# A minibinder against the CH domain of spermatogenesis-associated protein 4

The surface covered by this binder was a patch of helices and loops on the calponin-homology (CH) domain of human spermatogenesis-associated protein 4, where acidic side chains lay among aromatic and aliphatic ones. The binder was a helical miniprotein of 65 residues.

Target sequence: SRLSRSVLRWLQGLDLSFFPRNINRDFSNGFLIAEIFCIYYPWELELSSFENGTSLKVKLDNWAQLEKFLARKKFKLPKELIHGTIHCKAGVPEILIEEVYTLLTHR

Starting binder sequence: EPTFSDFLQYLRENNPRLLRYIFRQRRILRRLLRSGNRRYARFFERNYRRFVRRAFRQYLARVRQ

Predicted complex (target, then binder):
């Protein structure tokens, strides 16, 4: 699947650390998701505690930090989406990104 | 209650220079993280967060009327 036009426009406006070219690869480690949440909640997450690496250990650590944050905010983000994103399951990161968009923009 | 997103929209309309400063600080942080200078990046981020929190609190006080 592909990201909606609204979500693409939203991502472009956030001035993220790099332009995602491969959604599955680029969102897998959670760093871009953490960056997005740091834009909206800059005192509830520290971007410097996340690592933009590719190992499974890095991915699991980043997502563990995100899950703690999500729990604190009572944000519902299904664990199945997180798991599929970590493991680069086709189409899953797009769904996860759409859910994050909805949480942050109330759409 | 007003959110940080509401604050950013307020800045876009009423203080775009401060909004640009905030985005510039985020870009500096990202550059520090890419360079591997994680200790200084953490120090920079903590000072940045304190500044933004203070600015947001001032905004909240303003709209509490």

Each step introduced one mutation into the parent sequence, meaning the best binder design up to that point, and only improvements were carried forward. All structures and outcomes came from computational prediction, and none from an assay.

## Step 1: Arg53Lys

Versus the parent sequence, Arg53Lys in helix 3 was predicted to bind about equally well. Lysine rested against the target's Trp43 as arginine had. Both offer a long aliphatic stem and a positive tip, which suit an aromatic ring. The parent sequence stayed unchanged.

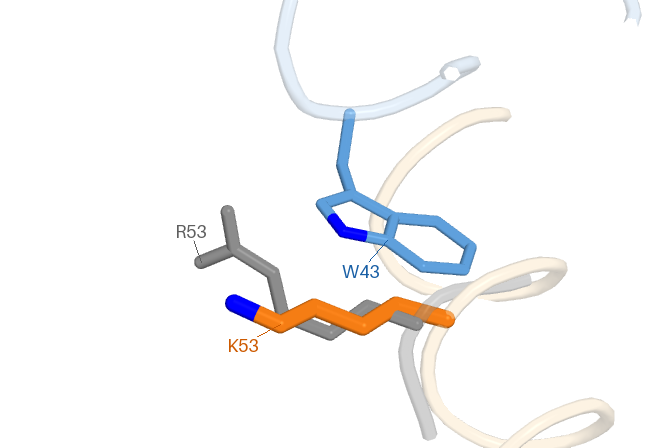
Arg53Lys beside the target's Trp43, with the old side chain in gray, the new one in orange and the target residue in blue. Throughout, dashed lines are the polar contacts of just the one model drawn; the description keeps to bonds found in a majority of the models.

## Step 2: Leu33Ile

The predicted consequence of Leu33Ile in helix 2 was a large gain in binding. Leucine had touched the target's Leu47 and Ser48; isoleucine kept these neighbors and also reached target Phe31. Branching closer to the backbone probably fitted this largely hydrophobic patch better. The binder's Arg30 lost its salt bridge to target Asp15, but the variant still became the parent sequence.

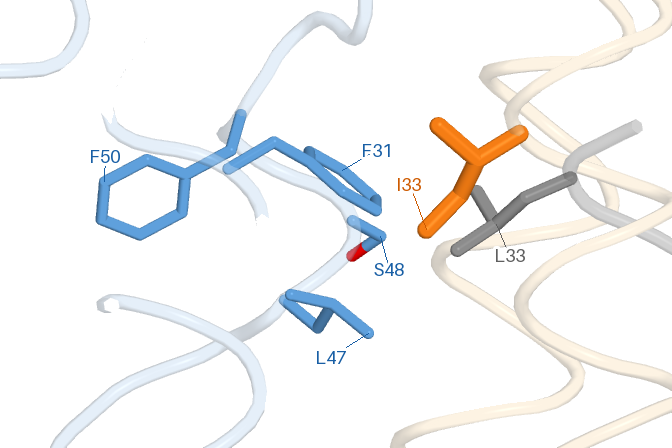
Leu33Ile with the target's Phe31, Leu47, Ser48 and Phe50.

## Step 3: Ala41Gln

The Ala41Gln variant was expected to bind more weakly than the parent sequence. In helix 3, alanine had only grazed the target's Ser48, whereas glutamine lay against it. The binder's Arg30 regained its salt bridge to target Asp15, but binder Arg27 lost its own, and binder Ser5 and Leu29 parted from target Tyr40 and Leu47, respectively. The larger side chain may have shifted how the binder sat.

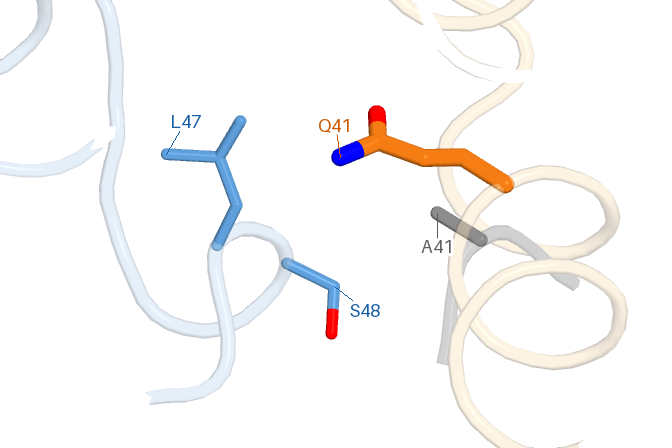
Ala41Gln near the target's Leu47 and Ser48.

## Step 4: Arg46Ala

Set against the parent sequence, the Arg46Ala variant was modelled as a roughly equivalent binder. This helix 3 position gave up its salt bridge to the target's Glu46. Elsewhere, binder Phe4 gained contact with target Ile39 and Tyr40, and binder Phe23 with target Leu14. Either the bridge contributed little or these contacts made up for it. Arginine was retained.

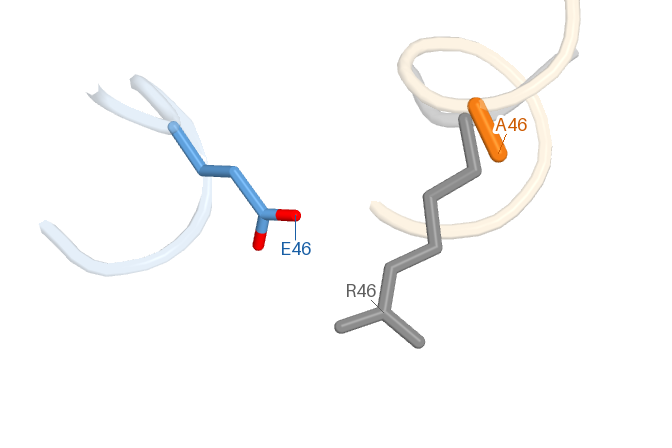
Arg46Ala beside the target's Glu46.

## Step 5: Tyr40Ala

Compared with the parent sequence, Tyr40Ala in the binder's helix 3 left predicted binding about the same. Neither side chain made a lasting contact with the target, which probably explains why a whole aromatic ring could be spared. The mutation was not carried forward.

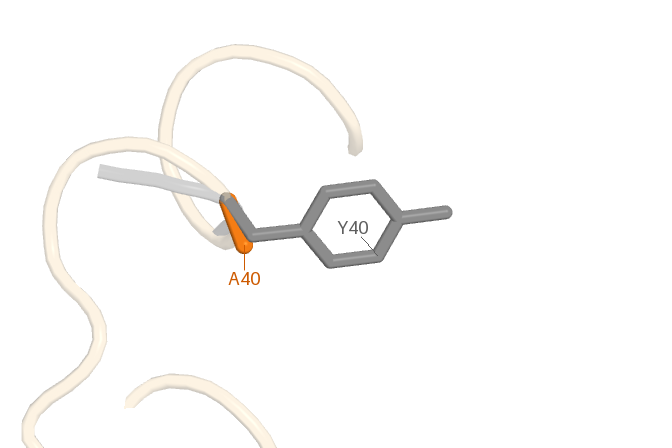
Tyr40Ala on the binder, with no target residue near enough to be drawn.

## Step 6: Arg30Gln

For Arg30Gln in helix 2, the computed result was a loss of binding. Arginine had formed a salt bridge with the target's Glu35 and a hydrogen bond to the backbone of its Asp15. Glutamine touched target Ser17 and Phe31 but made neither polar interaction. A shorter, neutral side chain seemed a poor match for this acidic region.

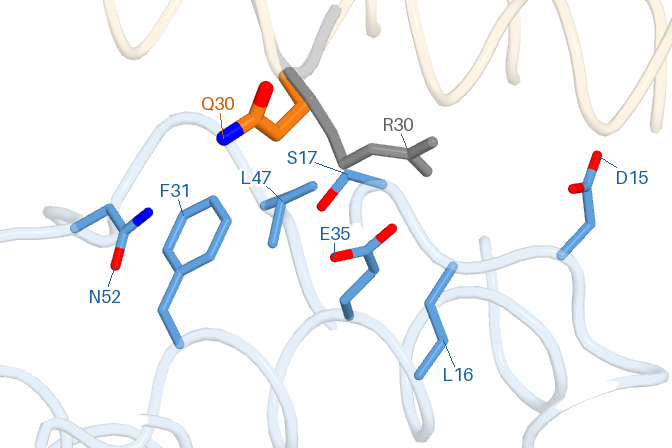
Arg30Gln among target residues including Asp15, Ser17, Phe31 and Glu35.

## Step 7: Gln58Arg

The Gln58Arg variant was expected to bind on par with the parent sequence. Neither residue engaged the target steadily from this part of helix 3. Extra positive charge apparently offered little without an acidic partner in reach, and glutamine stayed.

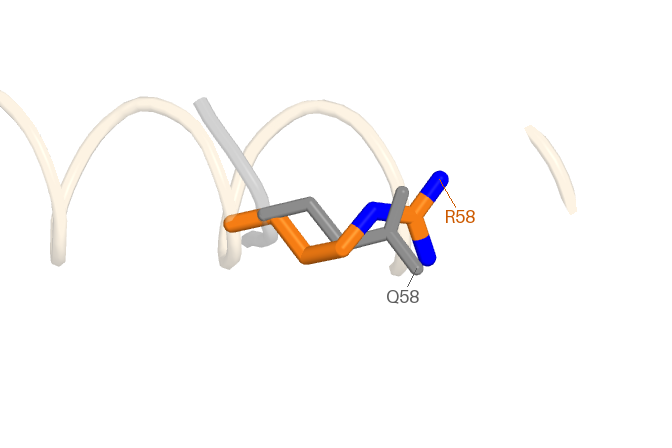
Gln58Arg, with no target residue close enough to appear.

## Step 8: Arg26Lys

Set beside the parent sequence, the Arg26Lys variant was a weaker binder in the prediction. From helix 2, arginine had hydrogen-bonded to the backbone of the target's Glu35 and leaned on its Ile39. Lysine instead formed a salt bridge with target Asp15, while binder Arg27 lost its bridge to that residue. Binder Ser5 and Leu29 also lost contacts. Charge was conserved, so arginine's reach and hydrogen-bonding geometry were probably what mattered.

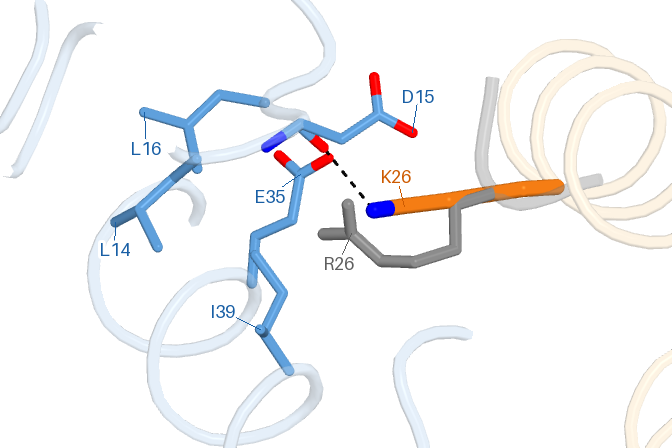
Arg26Lys with the target's Leu14, Asp15, Leu16, Glu35 and Ile39.

## Step 9: Phe4Gln

Versus the parent sequence, Phe4Gln in helix 1 was predicted to bind worse. Phenylalanine had nestled against the target's Pro42 and Trp43, whereas glutamine met the target's Tyr40 and Trp43. The position stayed in the interface, but a flexible polar amide was probably a poorer partner for these rings than a flat hydrophobic face.

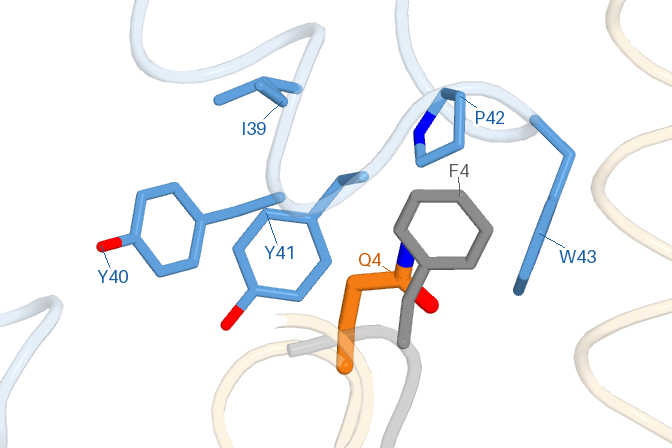
Phe4Gln along the target's Ile39, Tyr40, Tyr41, Pro42 and Trp43.

## Step 10: Ser5Ala

The modelled effect of Ser5Ala in helix 1 was a gain in binding. Both residues sat against the target's Tyr40. Alanine favors helices and has no hydroxyl to desolvate, either of which may have helped. Farther away, binder Phe23 gained contact with target Leu14, and binder Arg30 recovered its salt bridge to target Asp15. Ser5Ala joined Leu33Ile in the parent sequence.

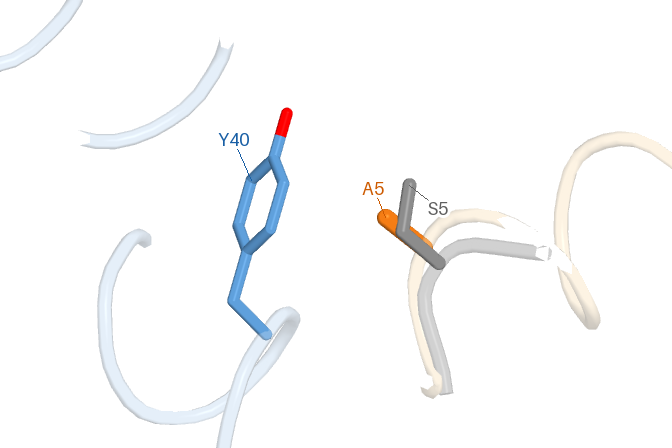
Ser5Ala beside the target's Tyr40.

## Step 11: Arg30Gln

Made in the new parent sequence, Arg30Gln was expected to give much weaker binding. Here arginine had formed salt bridges with the target's Asp15 and Glu35, along with its hydrogen bond to the Asp15 backbone. Glutamine again merely touched target Ser17 and Phe31. The penalty was larger than in step 6, perhaps because the restored bridge left more to lose.

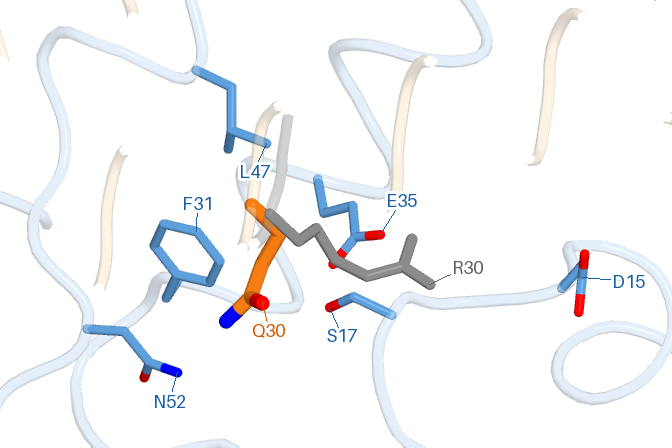
Arg30Gln with target residues including Asp15, Ser17, Phe31 and Glu35.

## Step 12: Arg38Asn

The Arg38Asn variant, set against the parent sequence, was computed to be a comparable binder. This helix 3 arginine had only brushed the target's stretch from Ser48 to Glu51, and asparagine made no persistent contact. Such glancing encounters seemed to contribute little. The parent sequence was kept.

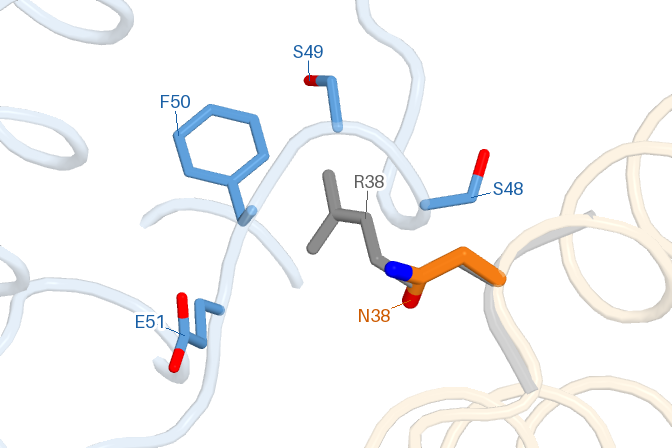
Arg38Asn near the target's Ser48, Ser49, Phe50 and Glu51.

## Step 13: Glu45Val

Relative to the parent sequence, Glu45Val in helix 3 was predicted to bind far worse. Glutamate had hydrogen-bonded to the backbone of the target's Leu47 and Ser48 and to the Ser48 side chain. Valine, whose side chain cannot form hydrogen bonds, only skimmed target Glu46. Binder Leu29 and Ile33 also lost touch with target Leu47 and Phe31, respectively, suggesting that the glutamate helped hold these hydrophobic contacts in place.

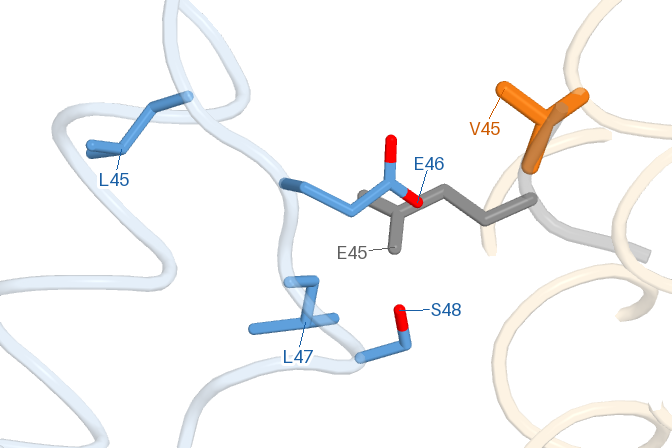
Glu45Val with the target's Leu45, Glu46, Leu47 and Ser48.

## Step 14: Val52Met

The predicted consequence of Val52Met in helix 3 was a loss of binding. Both side chains made only marginal contact with the target's Trp43. Binder Phe23 left target Leu14, but binder Arg30 and Arg38 gained interactions, so the contacts gave no clear explanation.

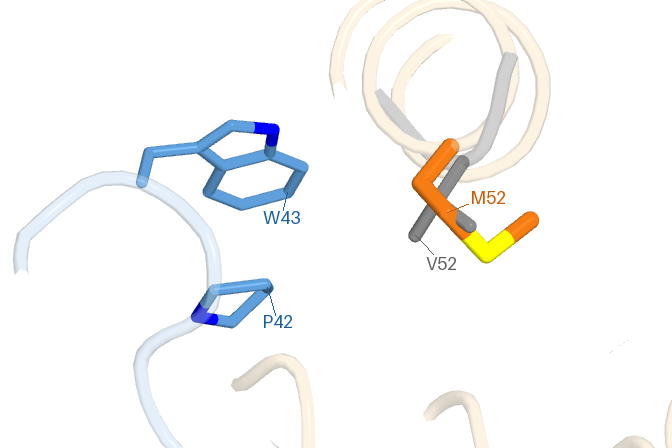
Val52Met near the target's Pro42 and Trp43.

## Step 15: Arg53Gln

The Arg53Gln variant was expected to bind about as well as the parent sequence. Glutamine lay against the target's Trp43, as arginine and lysine had, which suggested that this contact did not require a positive charge. Arginine remained in place.

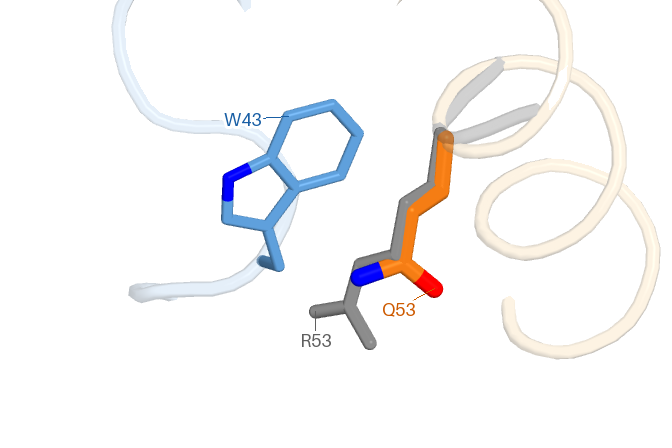
Arg53Gln beside the target's Trp43.

## Step 16: Arg53Phe

Against the parent sequence, the Arg53Phe variant was modelled as a weaker binder. Phenylalanine still met the target's Trp43, but binder Arg30 lost its salt bridge to target Asp15. Since lysine and glutamine were tolerated, the position may suit a flexible, polar-tipped side chain better than a rigid ring.

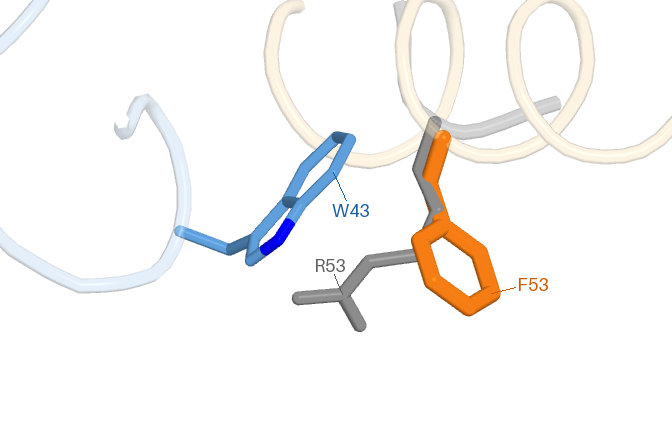
Arg53Phe with the target's Trp43.

## Step 17: Arg12Leu

Versus the parent sequence, Arg12Leu in helix 1 was computed to bind worse. Arginine had donated a hydrogen bond to the backbone of the target's Gly13. Leucine, shorter and lacking a side-chain donor, found no stable partner on the target, and binder Phe23 lost contact with the adjacent target Leu14. The arginine may have tethered this edge of the interface.

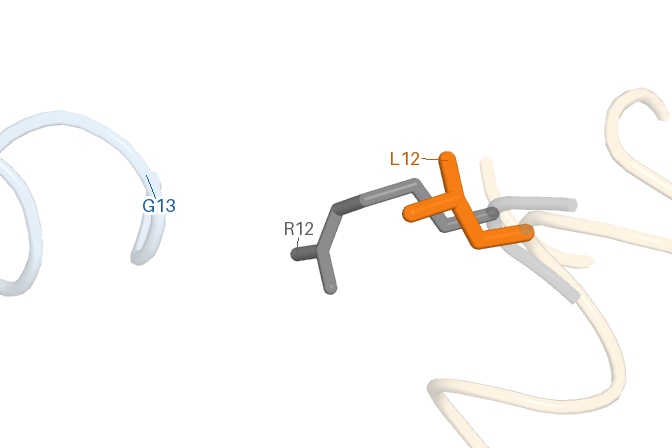
Arg12Leu near the target's Gly13.

## Step 18: Leu29Met

For Leu29Met in helix 2, the prediction was a large loss of binding. Leucine had rested against the target's Leu47, while methionine held no steady contact. The binder's Arg12 and Phe23 also let go of target Gly13 and Leu14, respectively. Both side chains are hydrophobic, so leucine's compact, branched shape probably made the difference.

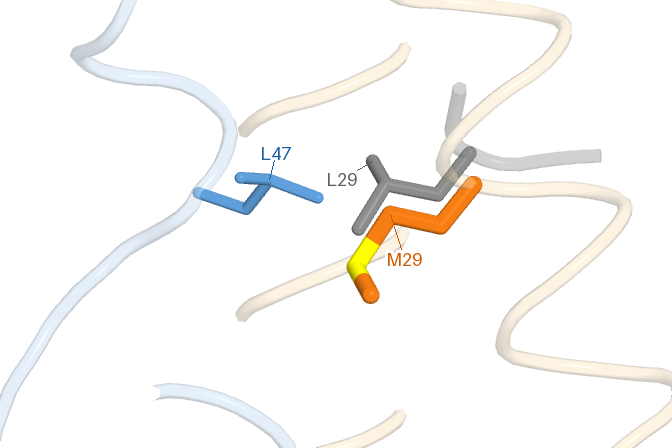
Leu29Met beside the target's Leu47.

## The final design: Ser5Ala and Leu33Ile

The best design carried Ser5Ala and Leu33Ile. It was predicted to bind far better than the starting sequence, and its interface was modelled with confidence.

Final binder sequence: EPTFADFLQYLRENNPRLLRYIFRQRRILRRLIRSGNRRYARFFERNYRRFVRRAFRQYLARVRQ

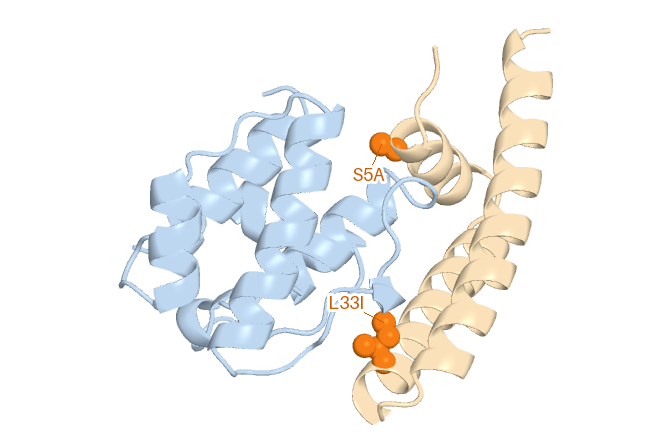
The whole final complex, with the target in pale blue, the binder in pale orange and the side chains changed by Ser5Ala and Leu33Ile as orange spheres.

## What this target wanted from a binder

The predictions favored polar side chains able to reach the target's backbone. Binder Arg30 did so while also pairing with target Asp15 and Glu35. Binder Arg26 and Arg12 bonded to the backbone at target Glu35 and Gly13, respectively, and binder Glu45 did so at target Leu47 and Ser48, earning its place despite the acidic surroundings.

They also favored closely fitted hydrophobic residues on the binder: isoleucine at 33 against target Phe31 and Leu47, leucine at 29 against target Leu47, phenylalanine at 4 against target Pro42 and Trp43, and alanine at 5 against target Tyr40. Binder Phe23, Arg27, Arg49 and Phe56 belonged to the final interface too, but were never mutated, so their requirements remained untested.

Binder positions 38, 40, 46 and 58 tolerated the substitutions tried, and 53 accepted lysine or glutamine. The predictions argued against larger side chains at 41 and 52, as far as these were tried, against phenylalanine at 53, and against giving up the hydrogen bonds of Arg12, Arg30 or Glu45. Even lysine at 26 and methionine at 29 were disfavored, so preserving charge or hydrophobicity alone did not preserve predicted binding.